# A nanobody interface on ferrous iron transport protein A

A histidine on a helix marked one edge of the site, beside a stretch of largely hydrophobic strands and a loop rich in proline and glycine. The target was ferrous iron transport protein A from Anaerolineae, and the binder was a nanobody (VHH).

Target sequence: MTLLEVPSGKRARLVKVHDSLRAKLKTHGLHIGDDLRILRVAPLGGPLLVEVNGREIALGRAVAEKIFVEVE

Starting nanobody: EVQLVESGGGLVQAGGSLRLSCVASGITIRGKVLAWYRQPPGNERDWVATISPFGPNYADSVKGRFTVSRDNAKNTLYLQMNSLEPEDTATYYCWDMRRDIWGQGTLVTVSS

Computed backbone of the complex, before any changes:
């Protein structure tokens, strides 16, 4: 499923990303196999707040729909 | 104790500019996700902008007019608002998304 489809508060594992995002995500510390936690979803088109390895990252919804995860 | 205190609001004519500040205490803002929200009179609070290590992100209604930034040395978040419109009239709030902590707000009134 895409990261955008994961409910708030759930953990997920990163399994695939669209090729166009690979370098950008790697630069910001997102790698295949990483455990992600959806901390909040900002309303009214706002971004997702995601925790990765103790760091917080805001991802726009368009980016989140190009990130594929398995919910744990 | 974590606190966020907004300032810089006021009365400004349409087409004008204003810079809002959000001073943080009890938390270091470097590398954190912070957001600006606004609440127009009689309406719900709306997302305006977010700054994170992944870069800034903006609501469509403010893209190209507003810029979010931070000064880590001053532990301060900024919102530069240009080309202001009467529809931008609102109380503007600073928000720490992870900790769910809001400031008290600063009122911006844009007159035609």
């Amino acid at each position: 499923m895409t990261l955008l489809e994961v409910p708030s508060g759930k953990r997920a594992r990163l399994v695939k990303v669209h090729d166009s995002l690979r370098a950008k995500l790697k630069t910001h510390g997102l790698h295949i196999g990483d455990d992600l936690r959806i901390l909040r979803v900002a309303p009214l088109g706002g971004p997702l707040l995601v925790e990765v390895n103790g760091r917080e990252i805001a991802l726009g919804r368009a980016v989140a729909e190009k990130i594929f995860v398995e919910v744990e | 104790e974590v606190q966020l205190v907004e300032s810089g609001g006021g009365l400004v004519q349409a087409g004008g500019s204003l810079r809002l500040s959000c001073v943080a205490s009890g938390i270091t803002i470097r590398g954190k996700v912070l957001a600006w929200y606004r609440q127009p009179p009689g309406n719900e609070r709306d997302w305006v902008a977010t700054i994170s290590p992944f870069g800034p992100n903006y609501a469509d209604s403010v893209k190209g007019r507003f810029t979010v930034s931070r000064d880590n040395a001053k532990n301060t978040l900024y919102l530069q608002m240009n080309s202001l419109e009467p529809e931008d009239t609102a109380t503007y709030y600073c928000w720490d998304m992870r900790r769910d902590i809001w400031g008290q707000g600063t009122l911006v009134t844009v007159s035609s």

Residues were numbered sequentially along each chain, without an antibody numbering scheme. All structures and outcomes were predictions from a structural model, plausible but untested by experiment.

In the starting design, CDR3 lay across target R40 and L49, CDR1 met target residues 56 to 58, and CDR2 reached target H28. Framework residues Y37 and W47 rested on the target loop from P43 to P47. Each trial was compared with the baseline, the best design up to that point.

## CDR3 and the charged strand residues

In trial 1, R98L weakened predicted binding. Binder R98 had lain against target L39, L49 and E56 and formed a salt bridge with E51, whereas the variant could not be placed reliably. Leucine offered hydrocarbon but no polar tip, which may have been a poor match for a patch mixing leucines with acidic side chains.

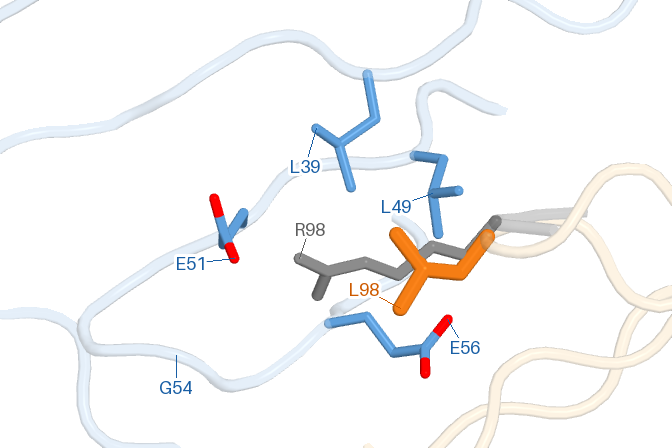
R98L laid onto the earlier pose near target L39, L49, E51 and E56, with the old side chain in gray, the new one in orange and target residues in blue. Each close-up shows one of several predicted models, with close polar atoms joined by dashes; the text follows the consensus of the predictions, so the two can differ.

Trial 2 combined K32R with R98Y and ranked worse. Binder K32 in CDR1 had only grazed target E56, so replacing the well-engaged R98 seemed the likelier cause. No dependable pose emerged to show where either new side chain went.

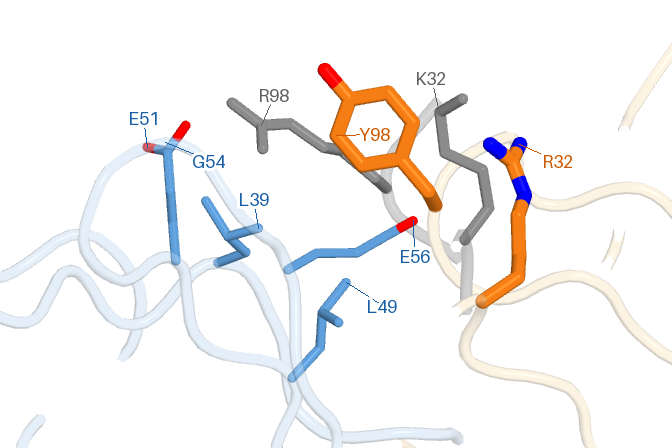
R98Y and K32R with target L39, L49, E51 and E56.

## CDR1, CDR2 and the neighboring CDR3 positions

The pair F54S and D100E came out behind in the prediction in trial 3. Binder F54 had covered target K24, L25, H28, I57 and L59, where the helix met a strand, and binder D100 had touched target R40. The variant's placement was uncertain. Serine probably left much of the phenylalanine's patch uncovered, although the two substitutions were not separated.

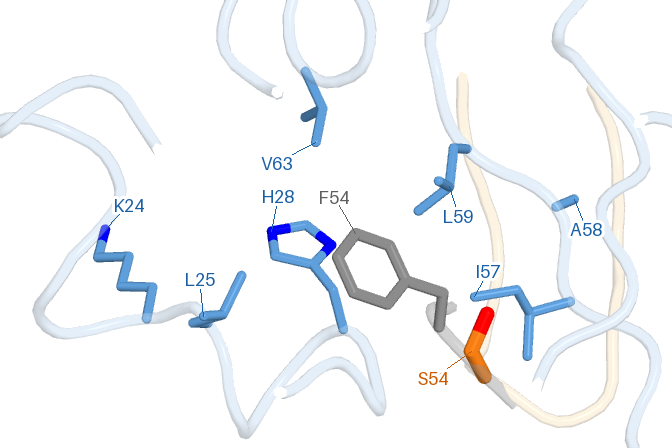
F54S with target K24, L25, H28, I57 and L59.

V33Y, in trial 4, was predicted to bind worse. Binder V33 in CDR1 had sat in the middle of the interface against target L49, E56, I57 and A58, and the tyrosine variant had no well-defined binding mode. A space that suited a compact valine may have been too tight for an aromatic ring.

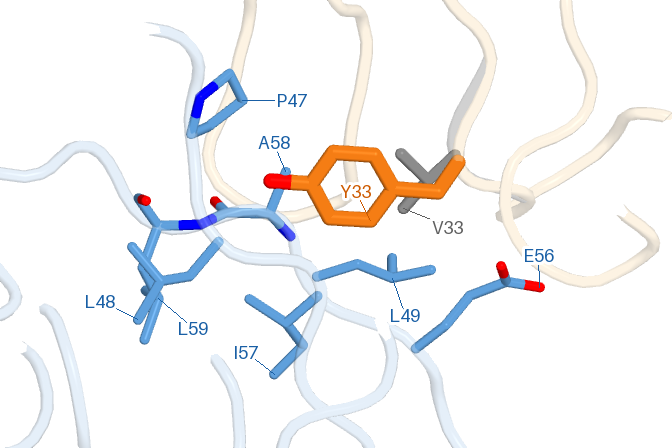
V33Y laid onto the earlier pose, with target L49, E56, I57 and A58.

Trial 5 introduced P53S and R99Q, and the ranking was essentially unchanged. Binder P53 had made a backbone hydrogen bond to target H28, while serine merely brushed H28 and residues 55 to 57. Binder R99 had scarcely reached target E56, and glutamine found no lasting contact. New packing of binder M97 on target R40 and L48 may have offset the lost bond. Neither substitution was kept.

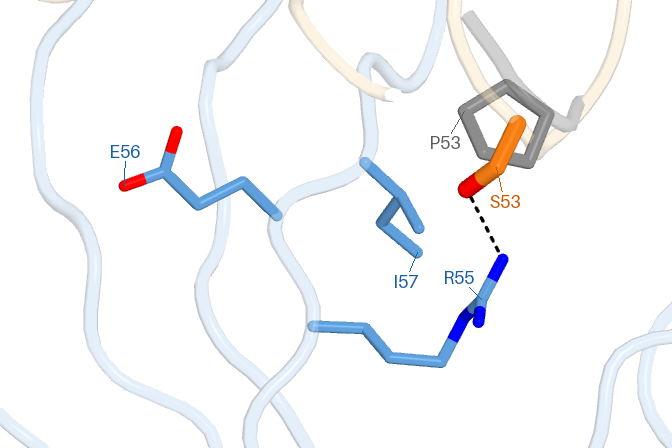
P53S with target R55, E56 and I57.

## CDR3 over target L49

In trial 6, M97Q with R98Y ranked worse. Binder M97 had made a backbone hydrogen bond to target R40 and rested on A42 and L49, next to the salt bridge between binder R98 and target E51. The variant gave no trustworthy pose. A polar amide may have suited that nonpolar surface less well than methionine, but its effect could not be distinguished from that of R98Y.

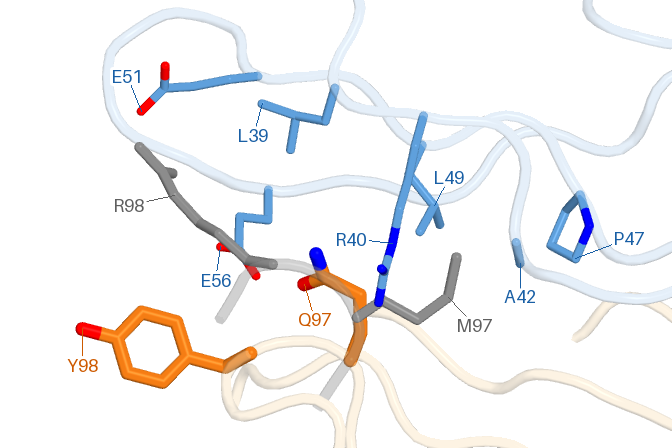
M97Q and R98Y with target R40, A42, L49, E51 and E56.

Trial 7 made R98Y alone, and predicted binding was weaker. The arginine's packing and its salt bridge to target E51 gave way to an unresolved interface. This substitution was therefore enough to hurt the starting design, and it could have accounted for trials 2 and 6.

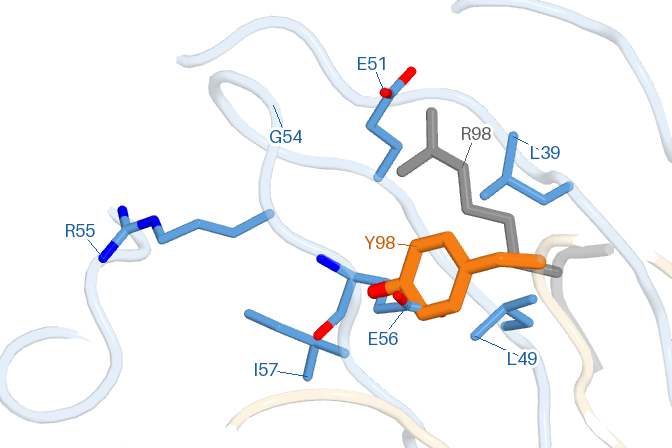
R98Y laid onto the earlier pose, with target L39, L49, E51 and E56.

## CDR2 beside target G60

N57W came out ahead in the prediction in trial 8. Binder N57 had made only glancing contact with target G60. Tryptophan spread over target A58, L59, G60 and V63 and hydrogen-bonded to the backbone of A58, while binder M97 gained packing on target R40. The indole probably helped by combining a broad nonpolar face with a hydrogen-bond donor that could reach the strand. N57W was carried into the baseline.

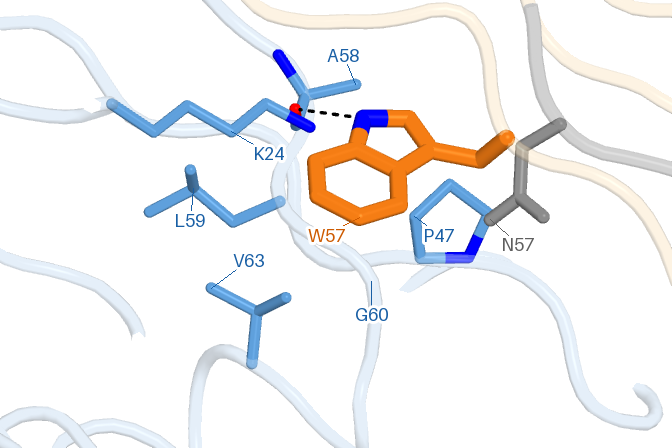
N57W with target A58, L59, G60 and V63.

## The strand surface around target R40 and L49

Trial 9 paired M97Y with D100E and was predicted to bind better. Binder M97 had contacted target R40, V41, A42 and L49. Tyrosine kept A42 and L49, gave up the R40 and V41 contacts, and reached target P47, lying against it and hydrogen-bonding to its backbone. Binder E100 added a salt bridge with target R40 where aspartate had only packed, plausibly because glutamate was one methylene longer.

Elsewhere, binder F54 gained contact with target G29 and R55, and binder W57 with target H28, while binder V33 lost its hold on target E56 and A58. Both substitutions entered the baseline, with their separate shares unknown.

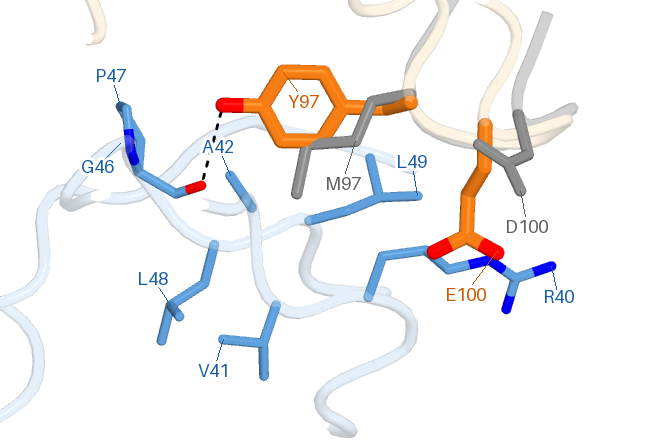
M97Y and D100E with target R40, A42, P47 and L49.

In trial 10, V33A and R98N made predicted binding far weaker. Binder V33 had been seated against target L49 and I57, but alanine only skimmed L49 and A58. In this baseline binder R98 formed its salt bridge with target E56, and asparagine retained just the backbone hydrogen bond to target R40. Thinner central packing and the loss of E56 probably outweighed new framework contacts with target L44.

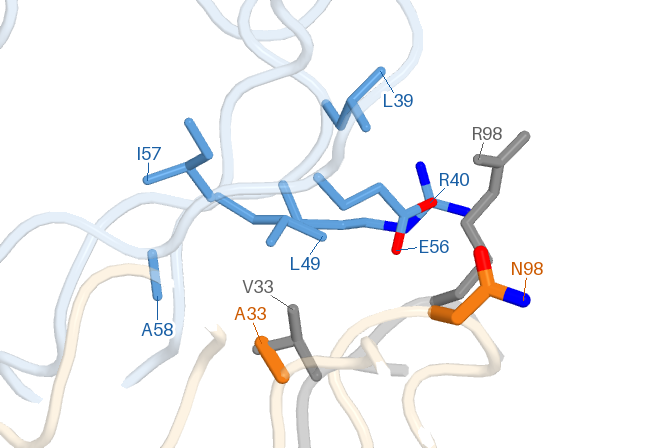
R98N and V33A with target R40, L49, E56, I57 and A58.

E100Y ranked worse in trial 11. Tyrosine still lay against target R40 but could not reproduce the glutamate's salt bridge. This suggested that a negative charge mattered at binder position 100, although CDR2 also lost contacts with target H28 and G29.

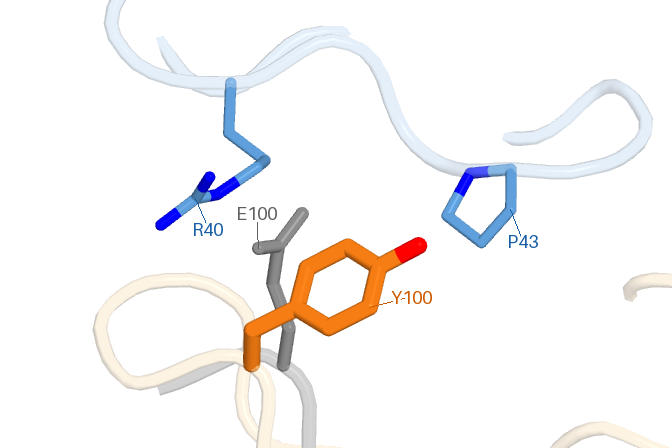
E100Y with target R40 and P43.

The substitution in trial 12, R98T, was expected to hurt binding. Threonine preserved the backbone hydrogen bond to target R40 and removed a positive charge from its vicinity, but it lost the salt bridge to target E56. Binder V33 also came away from target I57. Relieving the like-charge pairing apparently did not repay the use of a side chain too short to reach E56.

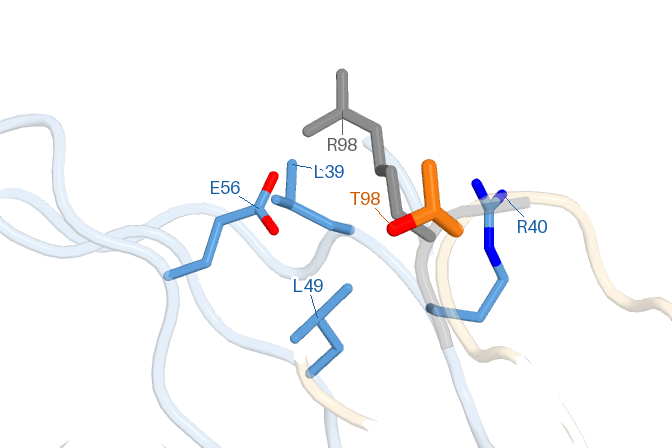
R98T with target L39, R40, L49 and E56.

Trial 13 combined V33Y with P53N and came out far behind in the prediction. Binder V33 had fitted against target L49 and I57, whereas binder P53 had hardly met target E56. The variant could not be positioned with confidence. Crowding by tyrosine was a reasonable explanation, as in trial 4, though P53N may have contributed.

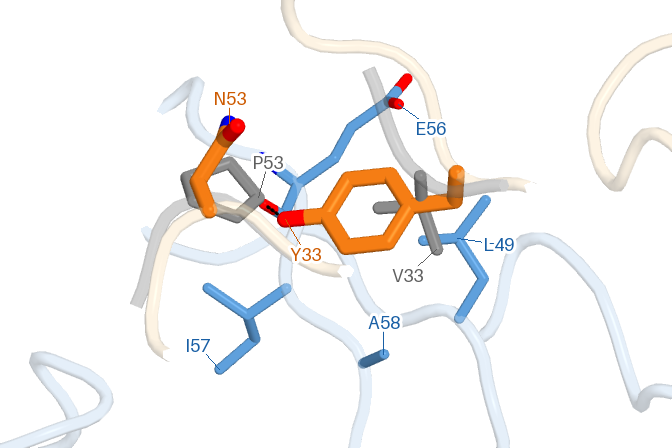
V33Y and P53N with target L49, E56, I57 and A58.

## Target H28 and the strand from E56 to L59

In trial 14, F54N together with R98Y ranked far better. Binder F54 had touched target T27, H28, G29, R55 and I57. Asparagine covered less surface, staying against H28 and I57, but it hydrogen-bonded to H28 and to the backbone of target A58. Binder Y98 kept the backbone bond to target R40, lay over L49 and E56, and replaced the salt bridge to E56 with a hydrogen bond. Binder Y97 also gained a backbone bond to R40.

Tyrosine thus engaged target E56 without placing a positive charge near R40. Because R98Y had hurt the starting design, its fit here may have depended on the earlier substitutions or on F54N, and neither member of the pair could be credited alone. Both were carried forward.

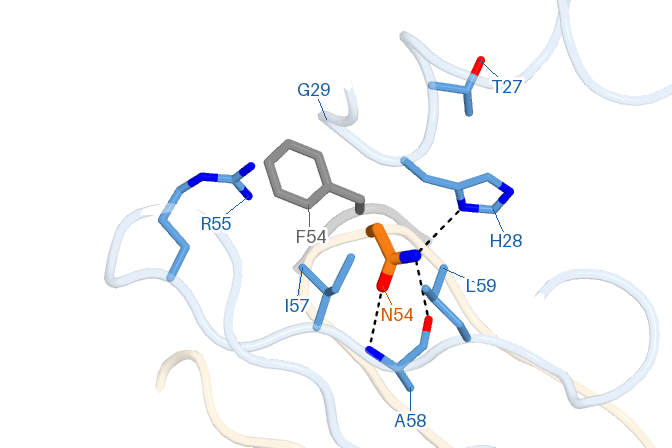
F54N with target T27, H28, I57 and A58.

With N54S and W57G, trial 15 was predicted to bind far worse. Serine still touched target I57 but lost the asparagine's hydrogen bonds to H28 and A58. Glycine made no stable contact where tryptophan had spanned target H28, P47, A58 to G60, and V63. The pair stripped away much of the CDR2 interface, which probably explained the size of the loss.

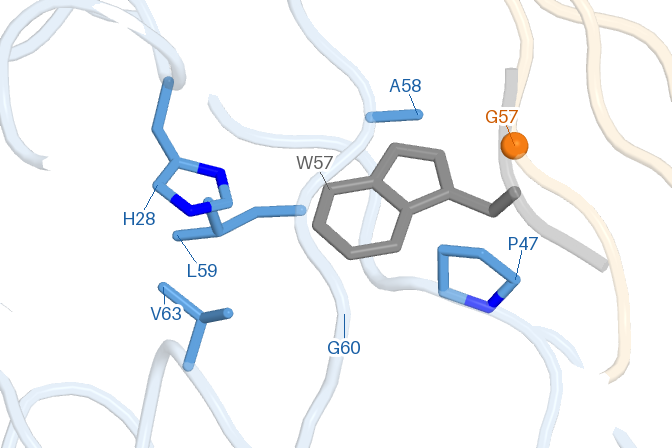
W57G with target H28, P47, A58, L59, G60 and V63.

S52Q ranked far worse in trial 16. Glutamine, like serine, contacted target A58 and hydrogen-bonded to its backbone, so the local contacts did not explain the result. However, binder N54 lost its hydrogen bond to target H28, and both N54 and binder V33 lost contact with target I57. The longer side chain may have pushed its neighbors out of position.

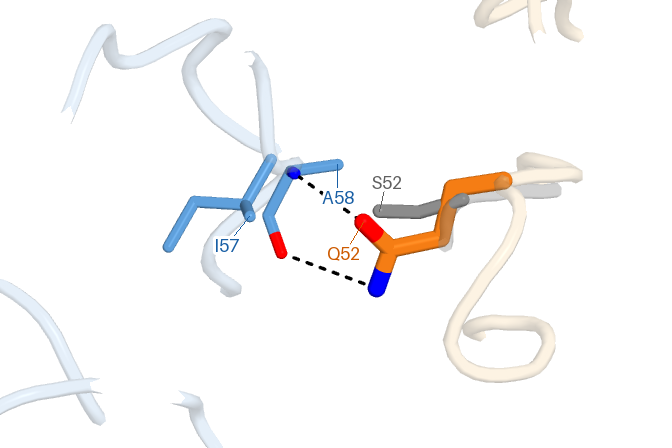
S52Q with target I57 and A58.

In trial 17, W57T and W95M left predicted binding far weaker. Binder W57 had covered the surface around target A58 and bonded to its backbone, while binder W95 in CDR3 had rested on target A42 and P43. No reliable pose was found for the variant. Removing large rings from separate parts of the interface probably cost too much packing, but their individual effects were not resolved.

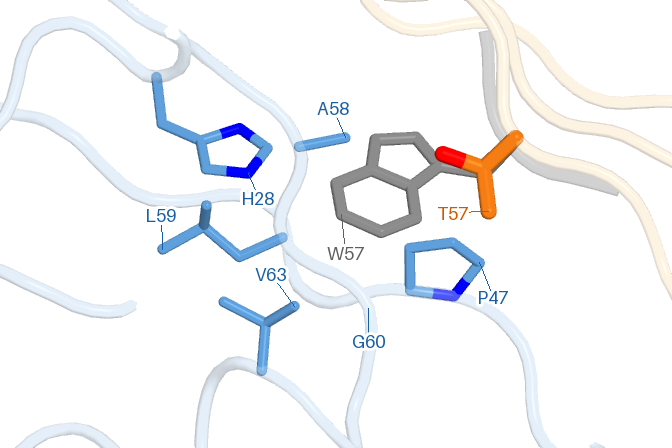
W57T laid onto the earlier pose, with target H28, P47, A58, L59, G60 and V63.

## The whole interface

The best design was that of trial 14, which carried F54N, N57W, M97Y, R98Y and D100E. It ranked far better than the starting nanobody, and its interface was predicted with confidence.

Final nanobody: EVQLVESGGGLVQAGGSLRLSCVASGITIRGKVLAWYRQPPGNERDWVATISPNGPWYADSVKGRFTVSRDNAKNTLYLQMNSLEPEDTATYYCWDYYREIWGQGTLVTVSS

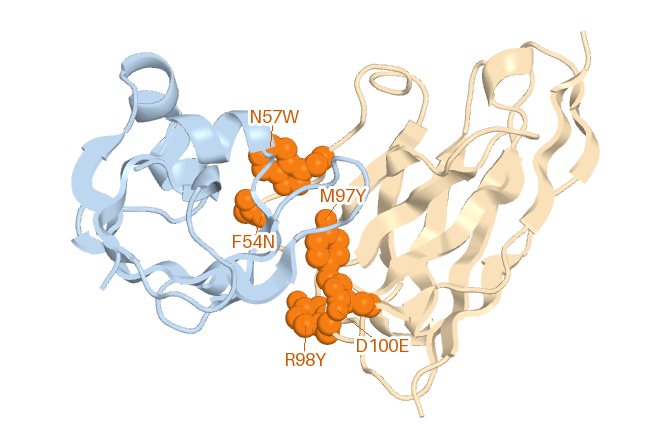
The final complex, with the target in pale blue, the binder in pale orange and the side chains that differ from the start as orange spheres.

In CDR2, the predictions favored side chains that hydrogen-bonded to the backbone of target A58: a small serine at binder position 52, an asparagine at 54 that also bonded to target H28, and a tryptophan at 57 that covered the surface out to target V63. The tryptophan was the only gain isolated by a single substitution. At the center, they favored a compact valine at binder position 33 against target L49 and I57.

In CDR3, the favored combination was tyrosine at 97 against target A42, P47 and L49, a long side chain with a polar tip at 98 reaching target E56, and glutamate at 100 opposite target R40. Tyrosine at 98 came out ahead only alongside the other retained substitutions. Binder Y37, W47, W95 and W102 supplied an aromatic surface for the target loop from A42 to P47, although none was varied alone.

The predictions disfavored extra bulk at binder positions 33 and 52, short or purely nonpolar side chains at 98, and loss of the negative charge at 100. They also went against every combination that shrank V33 or replaced W57 with a small residue.